# Tuning a nanobody against a BrnT family toxin

This site on a BrnT family toxin from Pseudomonadota poses a mixed chemical problem. Nonpolar helix side chains lie beside a glutamate, flanked by loops and an N-terminal strand, so a binder must cover hydrocarbon while accommodating charges and backbone polar groups. All structures and binding outcomes here come from computation, not measurement.

Target sequence: MELEYDPNKRDKTLTERGLDFARAVEVFAGHHFTLEDTREEYVESRYITVGTLDGRMIVMVWTPRGEARRIISMRKANDREQARYAHRLG

Starting nanobody (VHH): QVKLEESGGGLVQAGGSLRLSCAASGRTDSISLMGWFRQTPGKERELVAAIAWNEPFTHYADSVKGRFTISRDNAKSTVYLQMNSLKPEDTAVYYCAALLPGARGYYWGPGTQVTVSS

This is the structural model for those sequences.
């Protein structure tokens, strides 16, 4: 299982949010959970993973690509998400 | 506390192979990820390869894909980096790294020199 991502979007997210898509491997390696993203009817399946990076709750959206996971977005969880999901991360 | 100790570095001709090992001791039951970084003088450390400890995830830098393979032996708390088709550009100090849940950064080994001669 490998990671992929758009290099331009990775750079933009790193600059604007201080979050590096390349570090998604740390999120998947730690305590996390995954839900199917049903917010819209996407052309391909999308998933939401909630985990941690540097001790902070992180929300990632990704889609399967063969033996890889393509990272679409990465952001910090907001206060409501932290309250809602904290128990699922242990 | 986790302690990391690398071995397997050295001098090799271009096109050759080396296998690095990194043994972890201490609180090894809490490791979530291990990996290898490398550094040349005047540059920041760069990720080479990482492997999740309890999940089937690996990640490789583009510059090493197809040439390097990371693997683990959980019973020995050890990670390996098989480096094939070595190039002079691979010359660096290679650092083993480990991540524990809740840590704000990696635990690092002292590093091992890899030198690839043309």
């Amino acid at each position: 299982m490998e990671l992929e991502y758009d290099p331009n979007k990775r750079d933009k997210t790193l600059t604007e949010r201080g979050l590096d898509f390349a570090r998604a491997v740390e999120v998947f390696a730690g305590h996390h959970f995954t839900l199917e993203d049903t917010r819209e009817e996407y052309v391909e399946s999308r998933y939401i993973t909630v985990g941690t990076l540097d001790g902070r709750m992180i929300v990632m959206v990704w889609t399967p690509r063969g033996e890889a996971r393509r990272i679409i977005s990465m952001r910090k969880a907001n206060d409501r998400e932290q309250a809602r999901y904290a128990h699922r991360l242990g | 506390q986790v302690k990391l100790e690398e071995s397997g570095g050295g001098l090799v001709q271009a096109g050759g192979s080396l296998r690095l090992s990194c043994a972890a001791s201490g609180r090894t039951d809490s490791i979530s990820l291990m990996g290898w970084f490398r550094q040349t003088p005047g540059k920041e450390r760069e990720l080479v390869a990482a492997i999740a400890w309890n999940e089937p995830f690996t990640h490789y830098a583009d510059s090493v894909k197809g040439r390097f393979t990371i693997s683990r032996d959980n019973a020995k708390s050890t990670v390996y980096l098989q480096m094939n088709s070595l190039k002079p550009e691979d010359t660096a100090v290679y650092y083993c790294a480990a991540l524990l849940p809740g840590a704000r950064g990696y635990y690092w080994g002292p590093g091992t020199q890899v030198t690839v001669s043309s």

Numbering runs sequentially along each chain, with no antibody scheme. Every change is made in the binder, and each round is compared with the baseline, the best design up to that point.

## Round 1: P101L

The binder's P101, in CDR3, has no consistent contact with the target. With leucine there, the design ranks higher and becomes the baseline. L101 rests against the target's loop residues G30 and H31, and binder H59 picks up target A22. Leucine probably reaches a surface that the compact proline ring cannot.

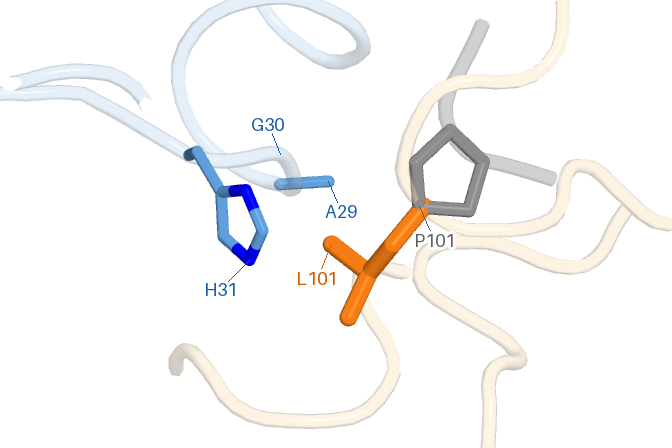
P101L near target A29, G30 and H31, with the old side chain gray, the new one orange and target residues blue. Each close-up shows one of several predicted models, with close polar atoms joined by dashes; the text goes by what most predictions agree on, which may be fewer bonds.

## Round 2: S32R and Y106K

In CDR1, S32 sits against the target's A29; in CDR3, Y106 lies on the target's E26 and hydrogen-bonds to it. Making both basic is predicted to be very harmful, and the pair is dropped. No reliable binding pose emerges. Crowding at 32 and loss of the ring at 106 are both plausible causes, which this round cannot separate.

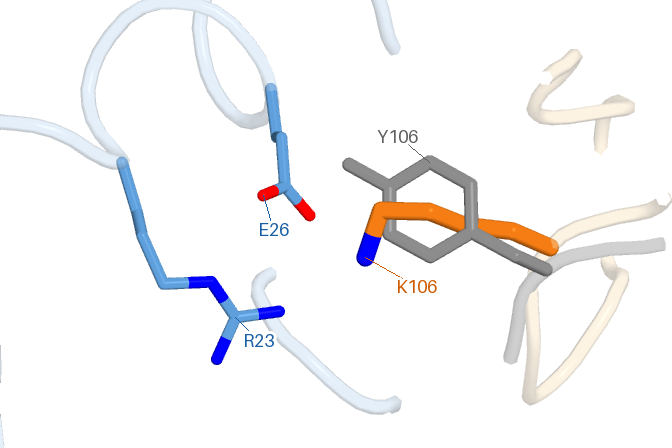
Y106K with target R23 and E26.

## Round 3: S32G

This change removes the serine side chain that meets target A29. It is predicted to be harmless but brings no gain, so S32 stays. Glycine only grazes A29, and binder H59 loses a contact with target Y5. The serine side chain apparently contributes little in this baseline.

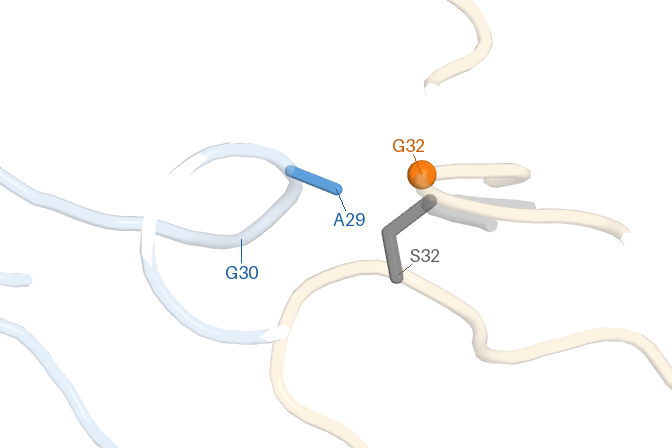
S32G beside target A29 and G30.

## Round 4: L33F

The binder's L33, in CDR1, covers V25, E26 and A29 on the target helix. With phenylalanine, predicted affinity decreases sharply, and leucine is retained. The complex cannot be modelled with confidence. Although both residues are hydrophobic, a rigid ring may be too bulky for this space.

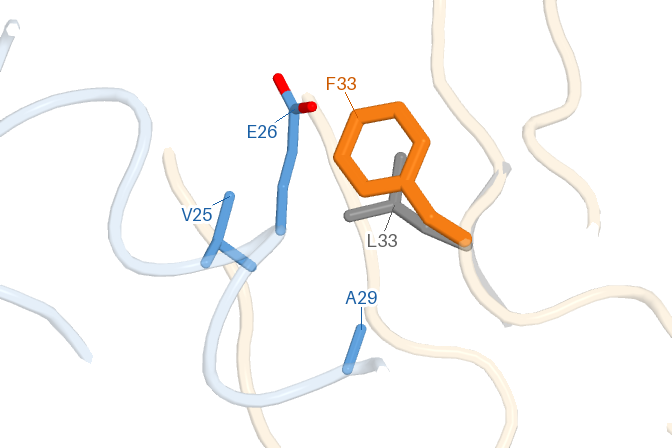
L33F facing target V25, E26 and A29.

## Round 5: L99E and L101T

These CDR3 leucines touch the target at E26 (L99) and at G30 and H31 (L101). The double variant ranks far lower and is set aside. Its placement is uncertain. E99 would put one carboxylate near another, and threonine would shorten the reach at 101; either could be responsible.

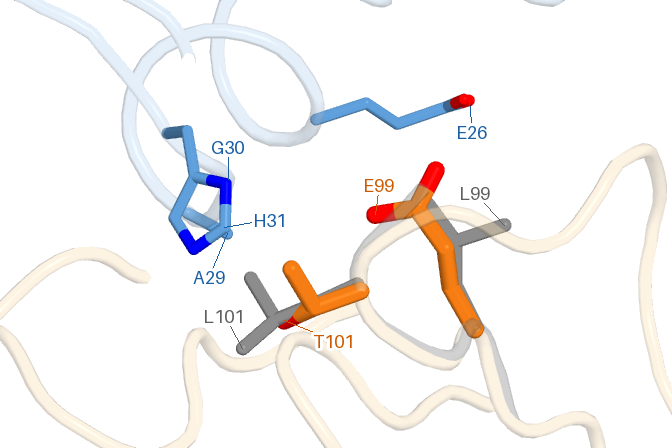
L99E and L101T laid onto the earlier design's pose, with target E26, A29, G30 and H31.

## Round 6: P56R

P56, in CDR2, forms a backbone-to-backbone hydrogen bond with the target's M1. The arginine variant is inferior by the score, so proline remains. R56 hardly meets M1, although binder F57 gains contacts with target E2 and L3. Proline's restricted backbone may help position the loop against this strand.

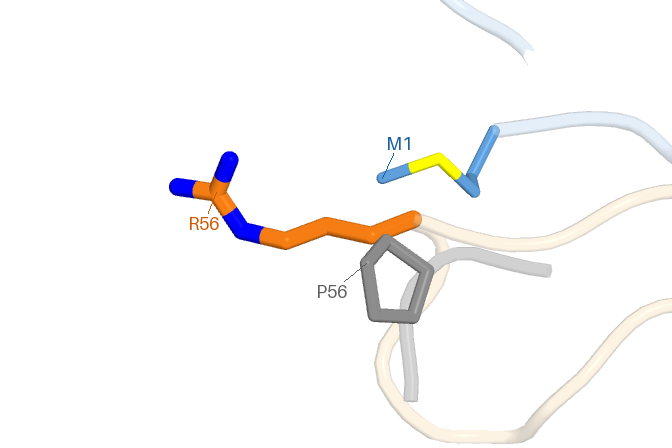
P56R next to target M1.

## Round 7: S32R and L33Q

Both residues border the target helix, S32 at A29 and L33 at V25, E26 and A29. Predicted affinity decreases steeply, and neither change is kept. There is no dependable pose to inspect. A polar amide may suit the nonpolar patch poorly, but the large arginine could equally be the cause.

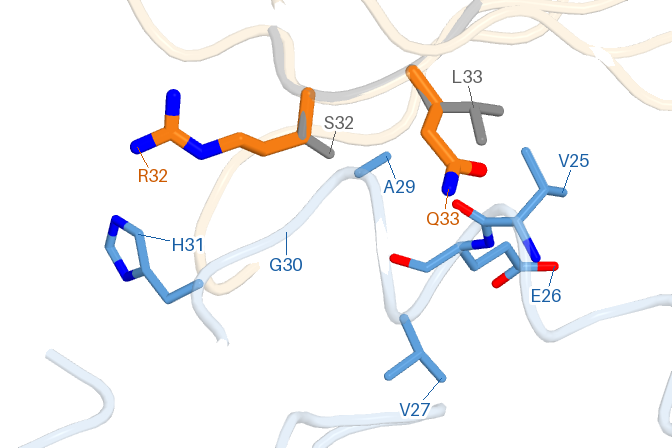
L33Q and S32R laid onto the earlier design's pose, with target V25, E26, V27, A29, G30 and H31.

## Round 8: L33M

Methionine replaces the leucine spanning target V25, E26 and A29. The design ranks lower, leaving the baseline as it is. M33 keeps only the E26 contact. Together with the phenylalanine result, this suggests that leucine's branched shape matters as well as its hydrophobicity.

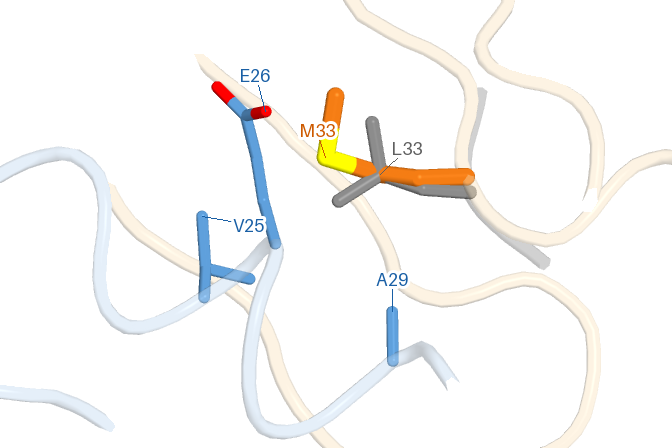
L33M against target V25, E26 and A29.

## Round 9: Y106R

The tyrosine that lies on target E26 and hydrogen-bonds to it now becomes arginine. This is predicted to be highly harmful, and Y106 stays. No convincing pose is found. Arginine could in principle pair with glutamate, but positive charge seems unable to replace the ring and its hydroxyl.

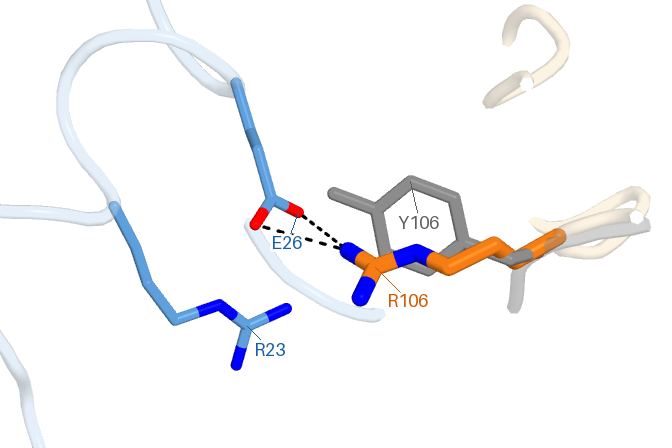
Y106R near target R23 and E26.

## Round 10: F57L

F57, in CDR2, contacts the target's M1, F28 and R69. The leucine variant is superior by the score and becomes the baseline. L57 touches target M1, E2, L3, V25 and F28. Binder E55 also gains a salt bridge to target R69, while binder T58 and H59 gain hydrogen bonds to the target's M1 backbone and Y5, respectively. The smaller side chain probably lets CDR2 settle more closely between strand and helix.

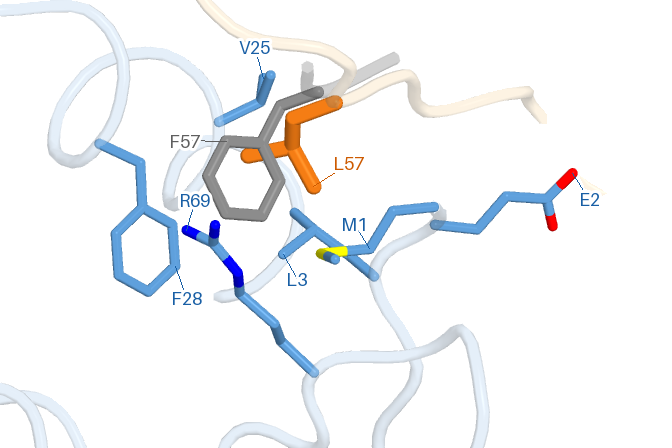
F57L among target M1, E2, L3, V25, F28 and R69.

## Round 11: Y106P

Proline takes the place of the tyrosine engaging target E26. The variant ranks much lower and is discarded. Its binding mode is unresolved. Like arginine, proline lacks the phenol group, and it may also distort CDR3.

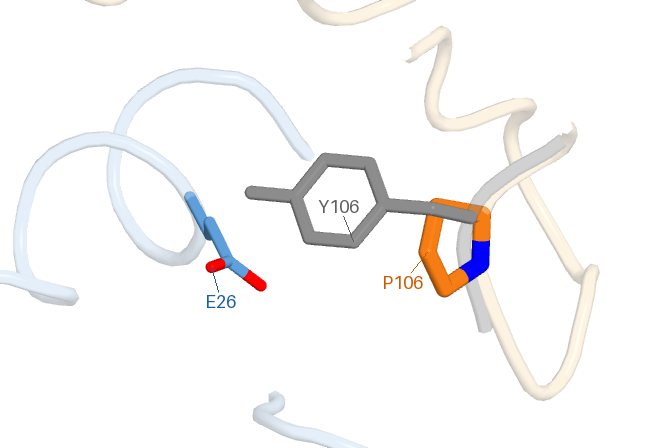
Y106P laid onto the earlier design's pose, with target E26.

## Round 12: R104K

R104, in CDR3, only brushes the target's loop residue D54. Predicted affinity is about unchanged with lysine, and arginine stays. K104 makes marginal contact with target D54 and G55. This position seems peripheral enough for either basic residue to serve.

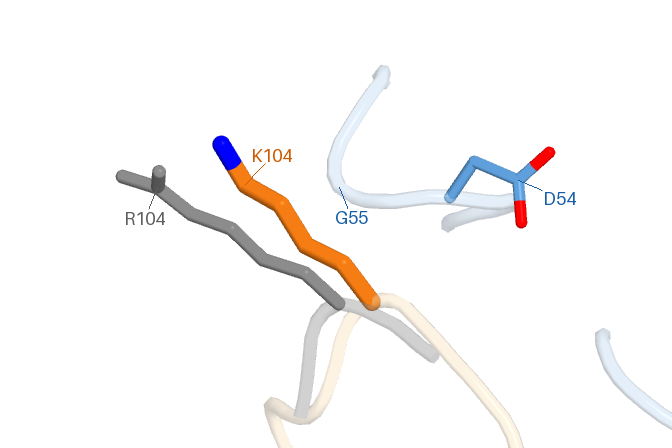
R104K near target D54 and G55.

## Round 13: A52L and L99K

A52, in CDR2, touches target A29, and L99 lies against target E26. Predicted affinity increases, and both changes enter the baseline. L52 covers target F28 as well as A29, while K99 keeps the E26 contact and adds a salt bridge. Better nonpolar coverage and charge pairing could each contribute, but neither change is tested alone.

The surroundings adjust too. Binder S32 gains a hydrogen bond to the target's A29 backbone, and binder L57 reaches target R69. The binder loses L33's contact with target V25 and the hydrogen bonds from P56 to target M1 and from H59 to target Y5.

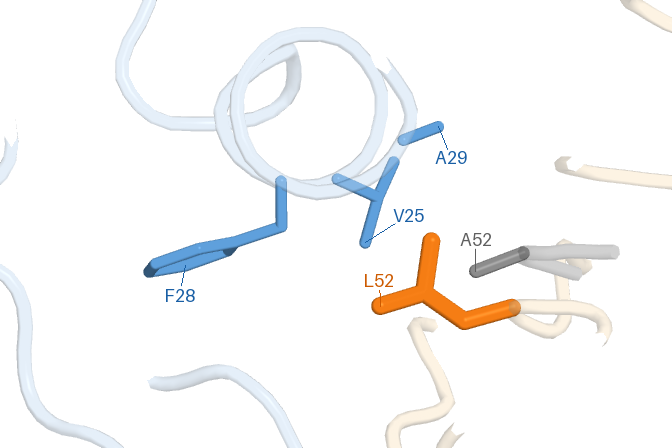
A52L with target V25, F28 and A29.

## Round 14: L33G

L33 now rests on target E26 and A29. Removing its side chain is predicted to be very harmful, so it stays. G33 makes no lasting contact. Binder A50 and L52 pick up target V25, but L57 loses target L3 and K99 loses its salt bridge. The leucine likely supports neighboring interactions as well as its own.

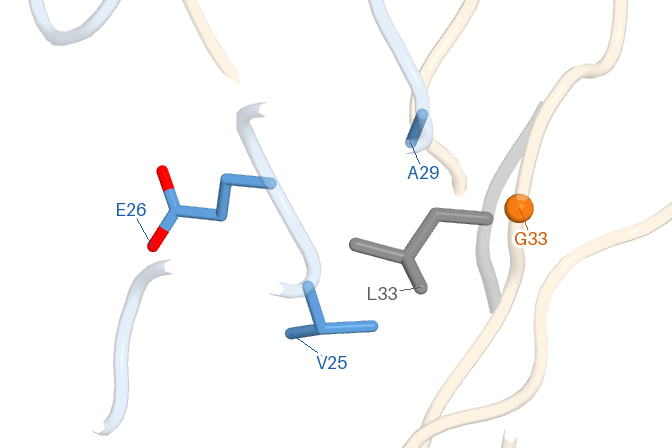
L33G opposite target V25, E26 and A29.

## Round 15: E55G

The binder's E55, in CDR2, forms a salt bridge with target R69. With glycine the design is inferior by the score, and the change is not adopted. G55 has no stable contact, though binder L52 and P56 gain target V25 and M1, respectively. That extra packing apparently cannot make up for the lost charge pair or a looser loop.

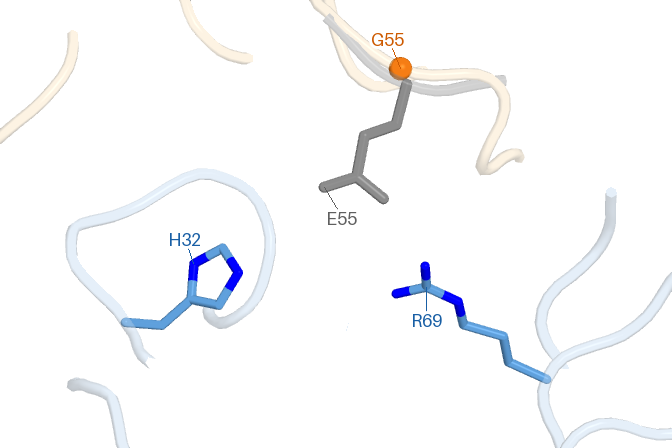
E55G near target H32 and R69.

## Round 16: L52S

L52 covers the target's F28 and A29. Serine ranks far lower, and leucine is kept. S52 no longer holds either contact, and binder K99 sits near the like-charged target R23. Binder P56 regains its backbone bond to target M1 and H59 touches target V25, but the lost nonpolar coverage and possible repulsion seem to outweigh these.

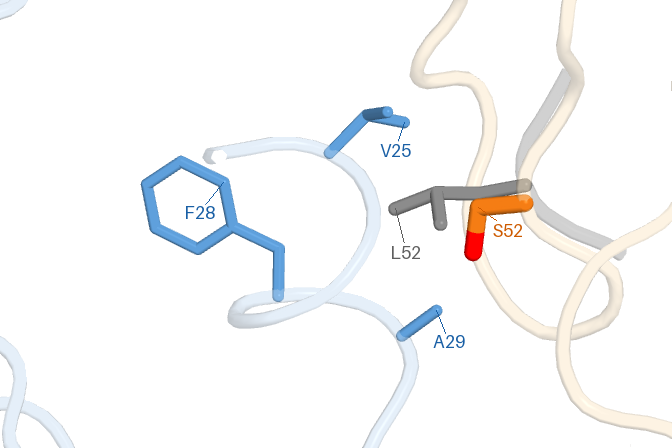
L52S with target V25, F28 and A29.

## Round 17: L52Y

The same leucine, lying on target F28 and A29, becomes tyrosine. Predicted affinity decreases greatly, and the baseline stands. The model gives no trustworthy pose. If serine is too small and polar here, tyrosine is probably too large.

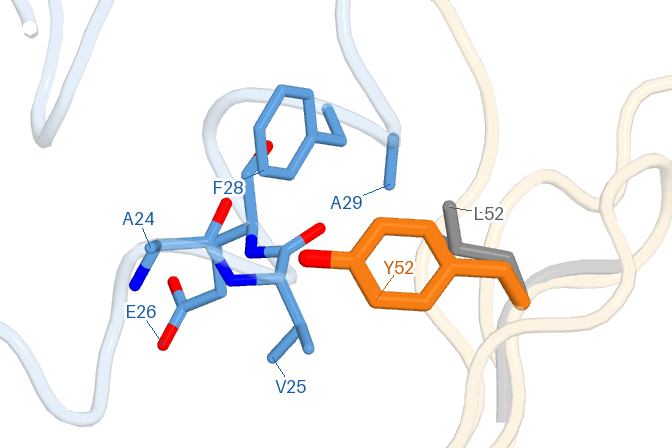
L52Y laid onto the earlier design's pose, with target A24, V25, E26, F28 and A29.

## Round 18: S32L

S32 touches target A29 and hydrogen-bonds to its backbone. The leucine variant is far inferior by the score and is not carried forward. L32 still touches A29 but lacks the hydrogen bond. Binder L57 and L101 lose target L3 and G30, respectively, and K99 nears target R23, although L52 gains target V25 and H59 bonds to target Y5. Since glycine was tolerated in an earlier baseline, added bulk may matter more than the missing hydroxyl.

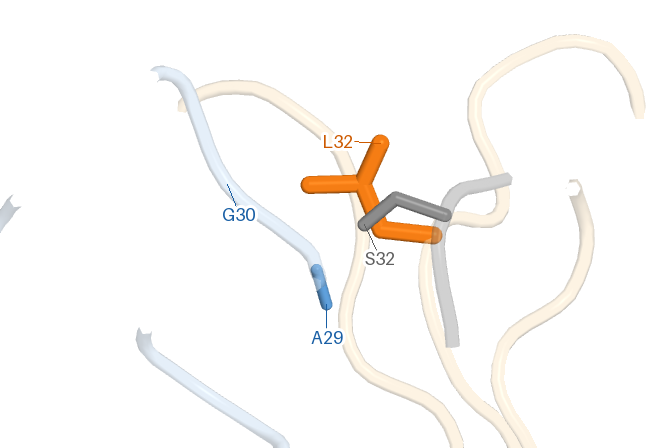
S32L beside target A29 and G30.

## The resulting design

The best design is the round 13 baseline, carrying A52L, F57L, L99K and P101L. It ranks far higher than the start, and its interface is predicted with confidence.

Final sequence: QVKLEESGGGLVQAGGSLRLSCAASGRTDSISLMGWFRQTPGKERELVAAILWNEPLTHYADSVKGRFTISRDNAKSTVYLQMNSLKPEDTAVYYCAAKLLGARGYYWGPGTQVTVSS

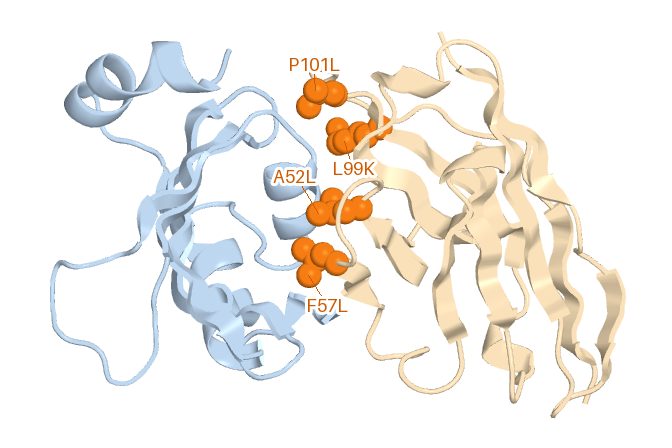
The whole final complex, with the target pale blue, the binder pale orange and side chains that differ from the start as orange spheres.

## What this target wants from a binder

The predictions favor medium-sized, branched nonpolar side chains around the target helix. The binder's L33 covers E26 and A29, L52 covers F28 and A29, L57 spans the helix and N-terminal strand, and L101 reaches G30 and H31. Aromatic residues fare worse than leucine at binder positions 33, 52 and 57, as do glycine or methionine at 33 and serine at 52.

Polar partners are favored in specific places. Target E26 is met by the binder's Y106 and K99, although the lysine's benefit is not isolated, and target R69 pairs with binder E55. Along the target strand, the model shows binder T58 bonding to the M1 and L3 backbones, H59 against L3, and framework Y60 and K65 meeting E2; these binder positions remain untested.

The predictions also favor a small residue at binder position 32 and proline over arginine at 56, while 104 accepts either lysine or arginine. They argue against replacing Y106, even with a positive charge, and, less directly, against placing an acid at 99 beside the target's E26.